# Fitting a nanobody to a DUF306 protein

A surface that mixes acidic and hydrophobic groups poses a chemical problem: a binder must cover the nonpolar patches without leaving carboxylates buried and unpaired. The site studied here, on a DUF306 domain-containing protein from Corynebacterium halotolerans, was such a surface.

Target sequence: MAVGAAAGALLLCGCDSPPGEDAPDPEGTWGSREPGHPELTLEADGRAHGTDGCNQFTGSWYLADTEITFVDMTSTLMACENVDDWFADAATATIDDDTMHCFDAAGREIGTLPRQG

Starting nanobody: QVQLVESGGGLVQAGGSLRLSCAASGSIFSISRPGWYRQAPGKERELVAAIAASGWISYADSVKGRFTISRDNAKNTVYLQMNSLKPEDTAVYYCNFRLRLGGLGYKDYEDYWGKGTPVTVSS

The predicted pose of the binder on its target:
Amino acid sequence: MAVGAAAGALLLCGCDSPPGEDAPDPEGTWGSREPGHPELTLEADGRAHGTDGCNQFTGSWYLADTEITFVDMTSTLMACENVDDWFADAATATIDDDTMHCFDAAGREIGTLPRQG
Amino acid sequence: QVQLVESGGGLVQAGGSLRLSCAASGSIFSISRPGWYRQAPGKERELVAAIAASGWISYADSVKGRFTISRDNAKNTVYLQMNSLKPEDTAVYYCNFRLRLGGLGYKDYEDYWGKGTPVTVSS
């Protein structure tokens, strides 16, 4: 779509547009590529996948208002020494710029994931 | 303190089924990841299934498809349904509640263990 690409370029040049809604942008990859650390990818079609630092997981996500909810999360069950697998307890999250704040089912903040790249 | 009450173990023929139960106090149940471990003679204790309060579920490869973990939040109880049992499933089964201490920035855990319920699967 050549017109779409040109419109995209014009959108980049349209810097006088009013600020849009402050909707979060959860799609993408969060966390770290370093071994032993969580890495989460949220796909546009609602799929979630990654690692909690030790085990690989898959699941789904959705956004309601400003809150991300993780659903149907399943993972492998390997033993990893000295790995804090805190993300395996995550139920919801919110985004503040390039930081995802993750919460357990009781609403307790349990960790953060930086936006990758 | 926290009391973990396990039940449901016993002797069963290969191919049979057992259902294990583990009940805990409500405050611990809601903020931890309950799990089932097992320990066969001469082997290390291994985690076989876990279910977080968020609904996140994990199984060891050796039991996937045969064991089902579930929870009843009203009763503060976690269950392990064990189907298609094999002699290699013979072990003492322990429930565990791992509790994260503190909030953001705390990496320490406290583990609460049941006393174990023996399961013997005869051929």

Residues are numbered sequentially along each chain, not by an antibody scheme. All structures and outcomes were computed, and none was checked by experiment.

In the starting model, the binder's CDR2 loop lay along target M73 and S75, while framework L47 rested on target L77. CDR1 and CDR3 faced target D84, D85 and D89, and CDR3 also reached target I110. This design was the first running best.

## 1. Positions 33 and 58

Combining R to W at position 33 with S to N at position 58 greatly reduced predicted binding. In CDR1, R33 had formed salt bridges with target D85 and D89. In CDR2, S58 had hydrogen-bonded to target S75 and touched L77. The mutant could not be placed reliably, and although lost charge pairing was a plausible cause, neither substitution was isolated.

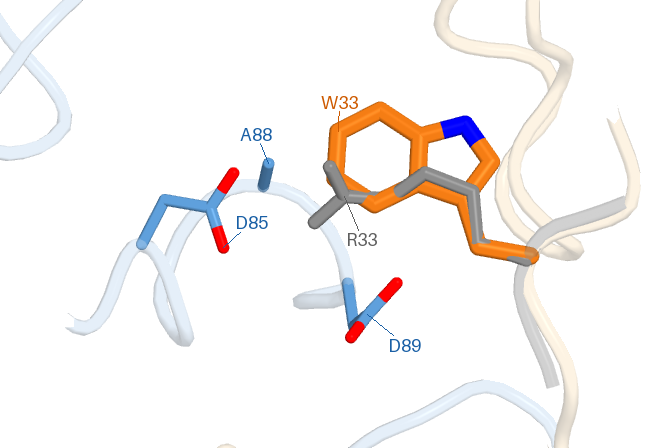
R to W at position 33, overlaid on the earlier pose, with the old side chain gray, the new one orange, and target D85, A88 and D89 blue. In every panel, a dashed line is a polar contact in that particular model; the text goes by what most predictions agree on, which may be fewer bonds.

## 2. Position 53

With A to I at position 53, predicted affinity fell sharply. This CDR2 alanine had only grazed target A105. No dependable pose emerged, but a branched side chain may have lacked room.

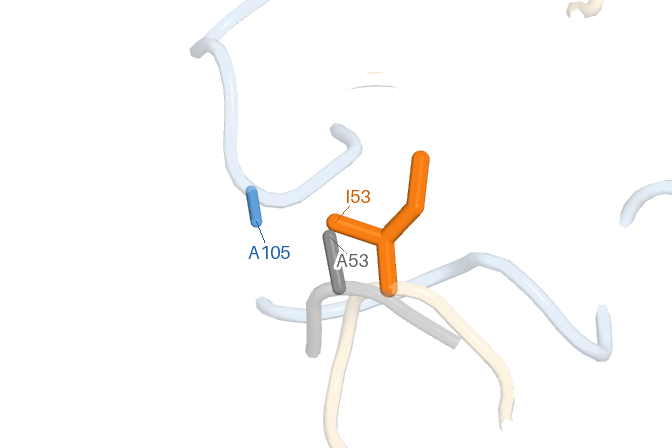
A to I at position 53, beside target A105.

## 3. Positions 54 and 57

S to T at position 54 together with I to F at position 57 gave a predicted loss. In CDR2, S54 had rested on target A91, and the I57 backbone had hydrogen-bonded to the backbone of target M73 and S75. Both substitutions added bulk, but the mutant's placement was uncertain and either could have been responsible.

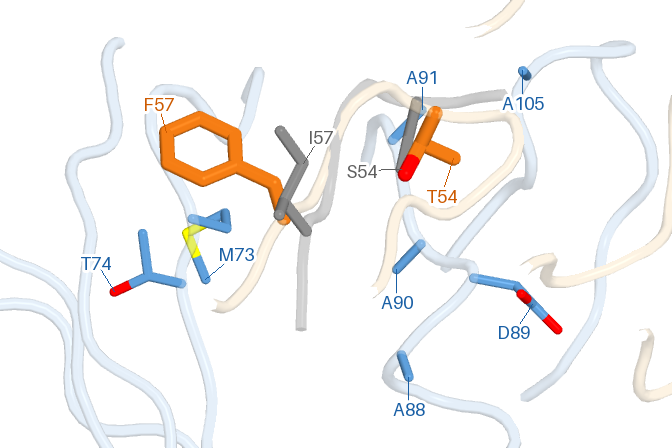
S to T at position 54 and I to F at position 57, near target M73, T74, A90 and A91.

## 4. Position 53

A to E at position 53 was predicted to be very harmful, and no trustworthy complex resulted. Glutamate might have been repelled by the acidic site, but the similar loss with isoleucine suggested a size limit near target A105.

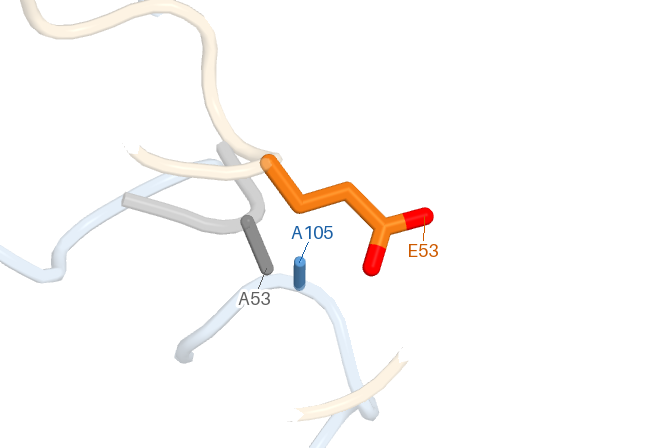
A to E at position 53, beside target A105.

## 5. Position 54

Predicted affinity was much lower after S to H at position 54. The mutant had no well-defined pose. An imidazole ring was perhaps too large where serine had fitted against target A91.

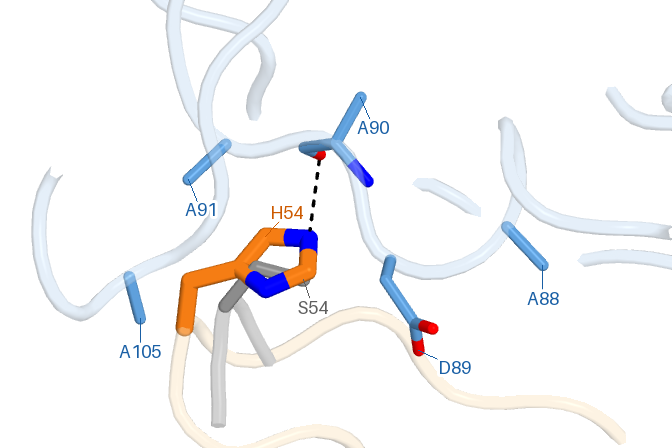
S to H at position 54, with target A88, D89, A90 and A91.

## 6. Position 58

S to Y at position 58 caused a large predicted loss, leaving the binder's orientation unresolved. Tyrosine retained a hydroxyl but held it much farther from the backbone, probably too far to reproduce serine's hydrogen bond to target S75 while fitting beside L77.

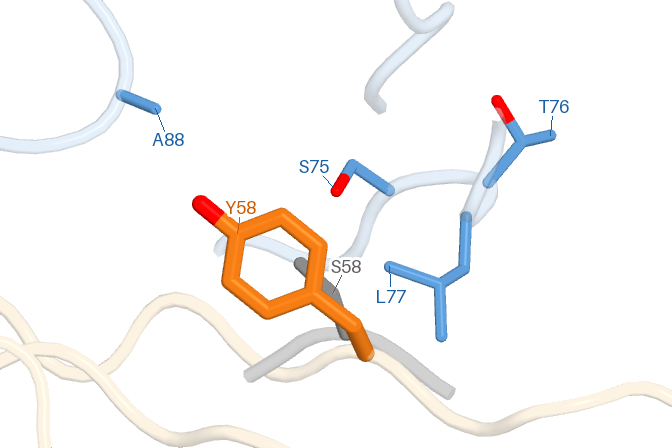
S to Y at position 58, with target S75, T76 and L77.

## 7. Position 57

I to G at position 57 reduced predicted binding. Glycine could in principle have kept the backbone hydrogen bonds to target M73 and S75, yet no reliable pose was found. Its flexibility may have made that pairing harder to hold.

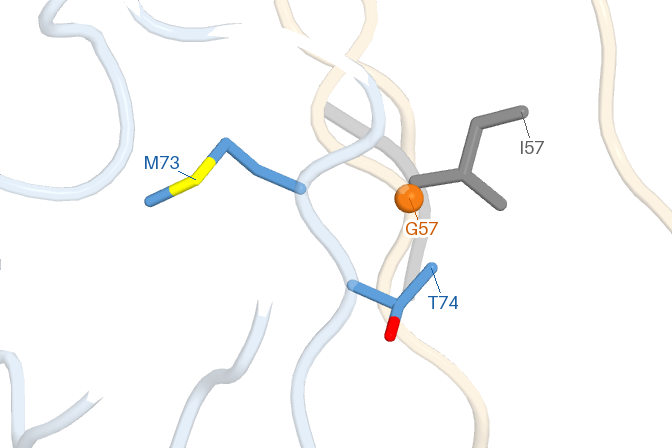
I to G at position 57, near target M73 and T74.

## 8. Position 57

I to S at position 57 improved predicted binding. The backbone hydrogen bonds to target M73 and S75 persisted, so the contacts did not explain the gain. A small polar side chain perhaps suited this spot without being as flexible as glycine. This mutant became the running best.

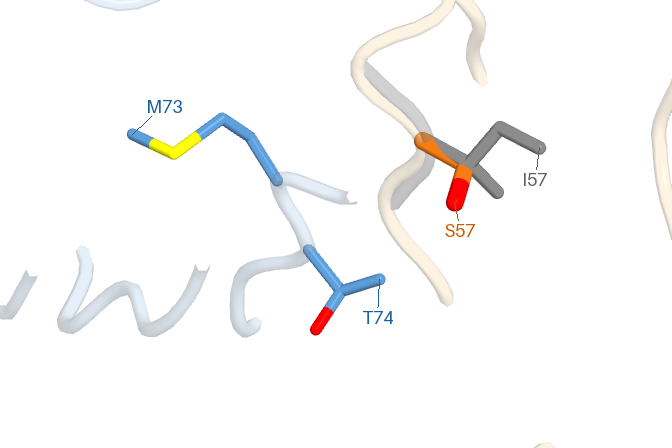
I to S at position 57, near target M73 and T74.

## 9. Position 104

Predicted affinity rose with L to Y at position 104. The CDR3 leucine had lain against target E109, I110 and G111. Tyrosine instead packed against target W86, D89 and I110 and hydrogen-bonded to D89. Binder K107 also gained contact with target V83, while binder R100 left target W86.

A ring tipped with a hydroxyl probably served both the hydrophobic and the acidic character of this patch. Y104 joined S57 in the running best.

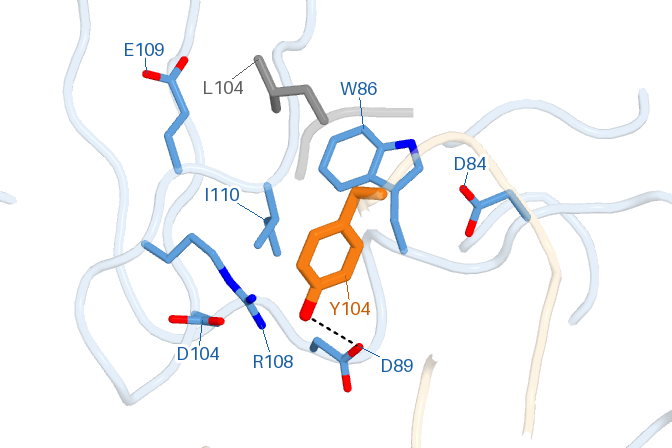
L to Y at position 104, with target W86, D89, E109 and I110.

## 10. Position 104

Y to K at position 104 lowered predicted affinity. Lysine lay where leucine had, against target E109, I110 and G111, and formed a salt bridge with E109. Binder R100 regained target W86, but binder S54 lost a hydrogen bond that the running best made to the target A90 backbone. The new charge pair apparently could not replace tyrosine's contacts.

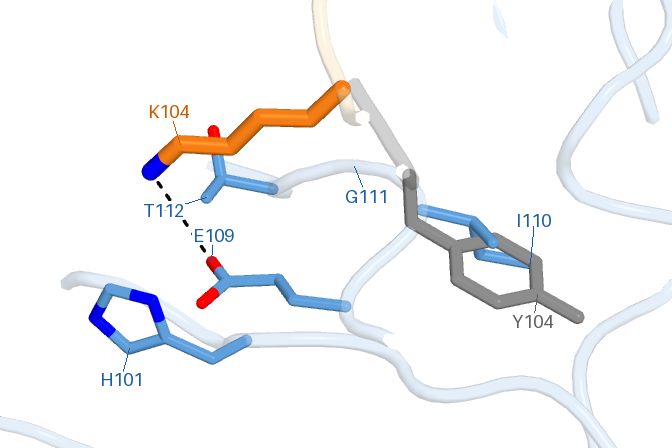
Y to K at position 104, with the old binder overlaid on the new pose near target E109, I110 and G111.

## 11. Positions 54 and 104

A mutant carrying S to T at position 54 and Y to Q at position 104 showed a large predicted loss. T54 still touched target A91 but lacked the hydrogen bond to A90. Q104 touched target W86 and G111 and hydrogen-bonded to the backbone of I110 and T112, but no longer to D89. Binder Y59 also lost a backbone hydrogen bond with target S75. Either substitution, or both, could have mattered.

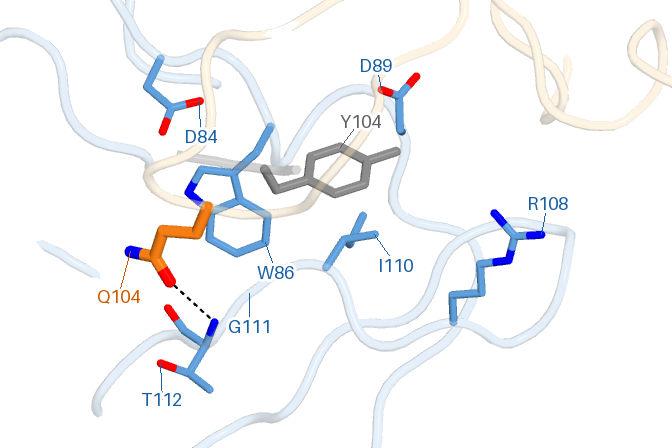
Y to Q at position 104, with target W86, D89, I110, G111 and T112.

## 12. Position 56

W to M at position 56 was predicted to be harmful. This CDR2 tryptophan had nestled among target F57, M73, S75, F87 and A88 and hydrogen-bonded to S75. Methionine kept most of that packing and added target T74, but lost F87 and the hydrogen bond.

Neighbouring contacts shifted too. Binder S58 and Y59 lost their hydrogen bonds to target S75, while binder A52, A53 and S54 found new contacts at target A88 or D89. The rigid indole may therefore have helped to position the whole loop.

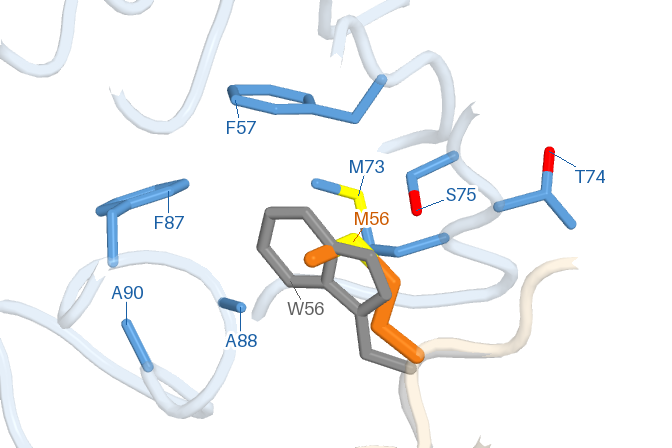
W to M at position 56, among target F57, M73, S75, F87 and A88.

## 13. Position 104

After Y to G at position 104, predicted binding was reduced. Glycine made no lasting contact with the target. Binder R100 again touched target W86, but this seemingly did not make up for the missing ring and hydroxyl.

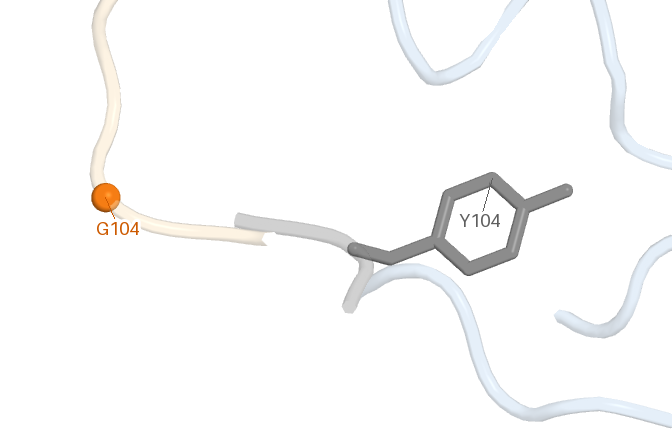
Y to G at position 104, with the old binder overlaid on the new pose and no target residue near enough to draw.

## 14. Positions 34 and 59

P to M at position 34 together with Y to I at position 59 gave a predicted gain. Neither residue at position 34, in CDR1, contacted the target consistently. In CDR2, I59 kept the backbone hydrogen bond with target S75, while binder S54 lost its bond to target A90. These contacts did not account for the gain, and neither substitution could be credited alone. Both were carried into the running best.

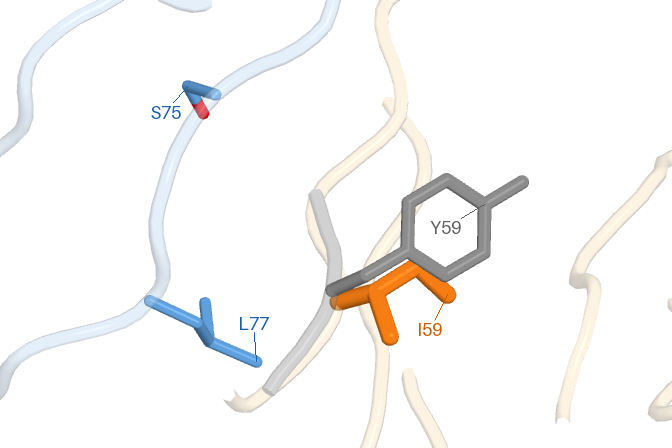
Y to I at position 59, near target S75 and L77.

## 15. Positions 56 and 104

W to R at position 56 combined with Y to W at position 104 made predicted affinity fall steeply, with no credible pose. Arginine would have brought charge among target F57, M73 and F87, and tryptophan lacked the hydroxyl that had bonded to target D89. Either might have contributed.

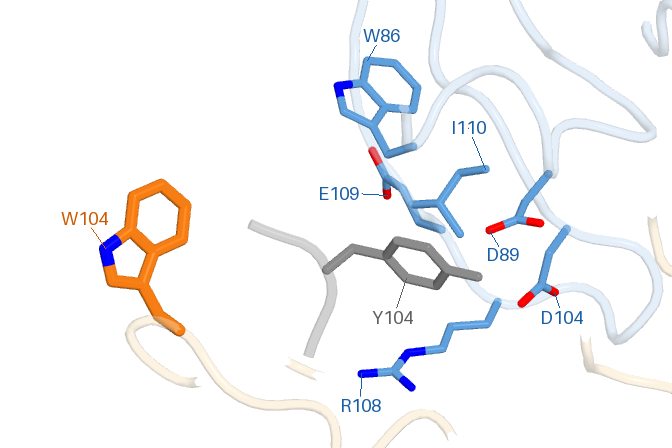
Y to W at position 104, overlaid on the earlier pose near target W86, D89, R108 and I110.

## 16. Position 100

R to P at position 100 lowered predicted affinity. The CDR3 arginine had formed a salt bridge with target D84, whereas proline held no persistent contact. Binder I59 also lost its backbone bond with target S75, and binder Y104 left target W86. Beyond removing a charge, proline may have reshaped the loop.

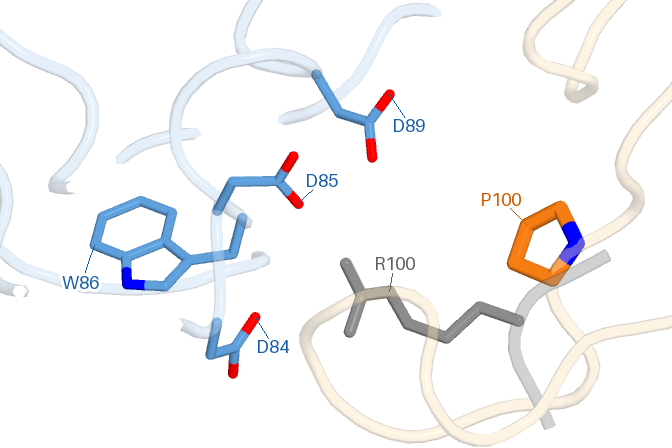
R to P at position 100, with target D84, D85, W86 and D89.

## 17. Positions 56 and 100

Pairing W to L at position 56 with R to H at position 100 was predicted to be very harmful. The complex could not be modelled with confidence. Leucine offered less surface to the target's hydrophobic cluster, and mostly neutral histidine was probably a weaker partner for target D84, but their effects could not be separated.

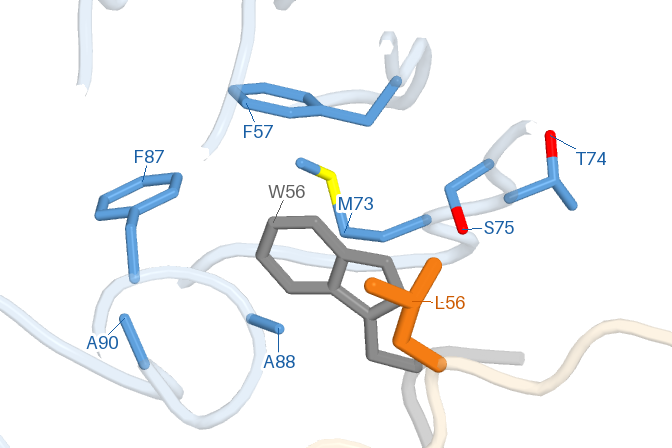
W to L at position 56, among target F57, M73, S75 and F87.

## 18. Position 56

W to V at position 56 greatly reduced predicted binding, and the binder's placement became uncertain. Valine was presumably too short to span target F57, M73 and F87, and its side chain could not hydrogen-bond to S75. As with methionine, hydrophobicity alone seemed insufficient.

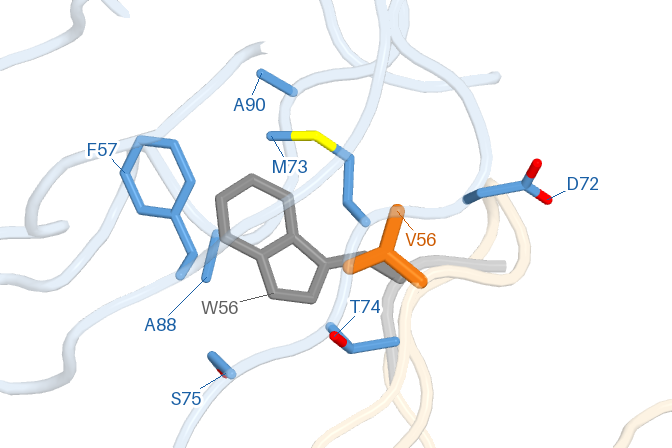
W to V at position 56, overlaid on the earlier pose near target F57, M73, S75 and A88.

## 19. Positions 59 and 104

The reversions I to Y at position 59 and Y to L at position 104 produced a predicted loss. Y59 only brushed target S75, T76 and L77, without the backbone hydrogen bond. L104 returned to target E109, I110 and G111, giving up W86, R108 and D89. This agreed with the earlier preference for Y104, although position 59 may also have contributed.

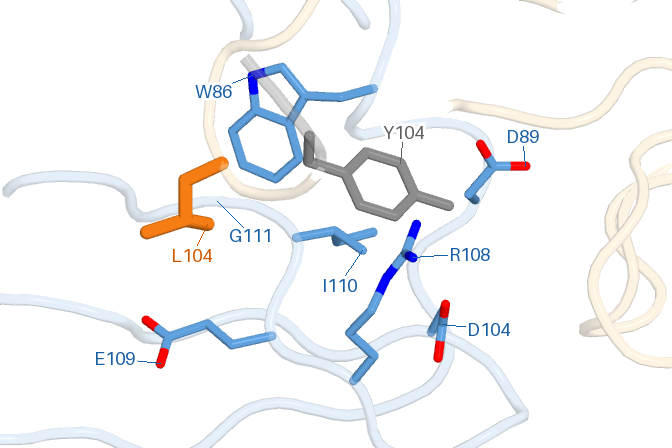
Y to L at position 104, with target W86, D89, E109, I110 and G111.

## The resulting design

Mutant 14 was the best overall, differing from the start by M34, S57, I59 and Y104. Its predicted binding was greatly improved over the starting nanobody, and its interface was modelled with confidence.

Final sequence: QVQLVESGGGLVQAGGSLRLSCAASGSIFSISRMGWYRQAPGKERELVAAIAASGWSSIADSVKGRFTISRDNAKNTVYLQMNSLKPEDTAVYYCNFRLRLGGYGYKDYEDYWGKGTPVTVSS

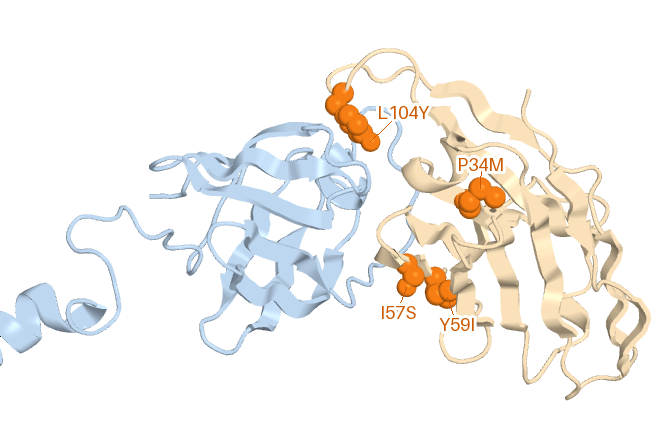
The final complex, with the target pale blue, the binder pale orange, and the substituted side chains as orange spheres.

## What this target asks of a binder

The predictions favored aromatic anchors in both CDR2 and CDR3, each combining packing with a hydrogen bond. Binder W56 covered target F57, M73 and F87 while bonding to S75, and binder Y104 lay against target W86 and I110 while bonding to D89. They also favored positive charge opposite the aspartates: binder R100 for target D84 and, on less direct evidence, binder R33 for target D85 and D89.

Elsewhere in CDR2, the favored design paired its backbone with target M73 and S75 through S57 and I59, the latter supported only together with binder M34. It kept small side chains at binder positions 53, 54 and 58. The predictions argued against bulk at those positions, glycine at 57, proline at 100, and nonaromatic replacements for either anchor.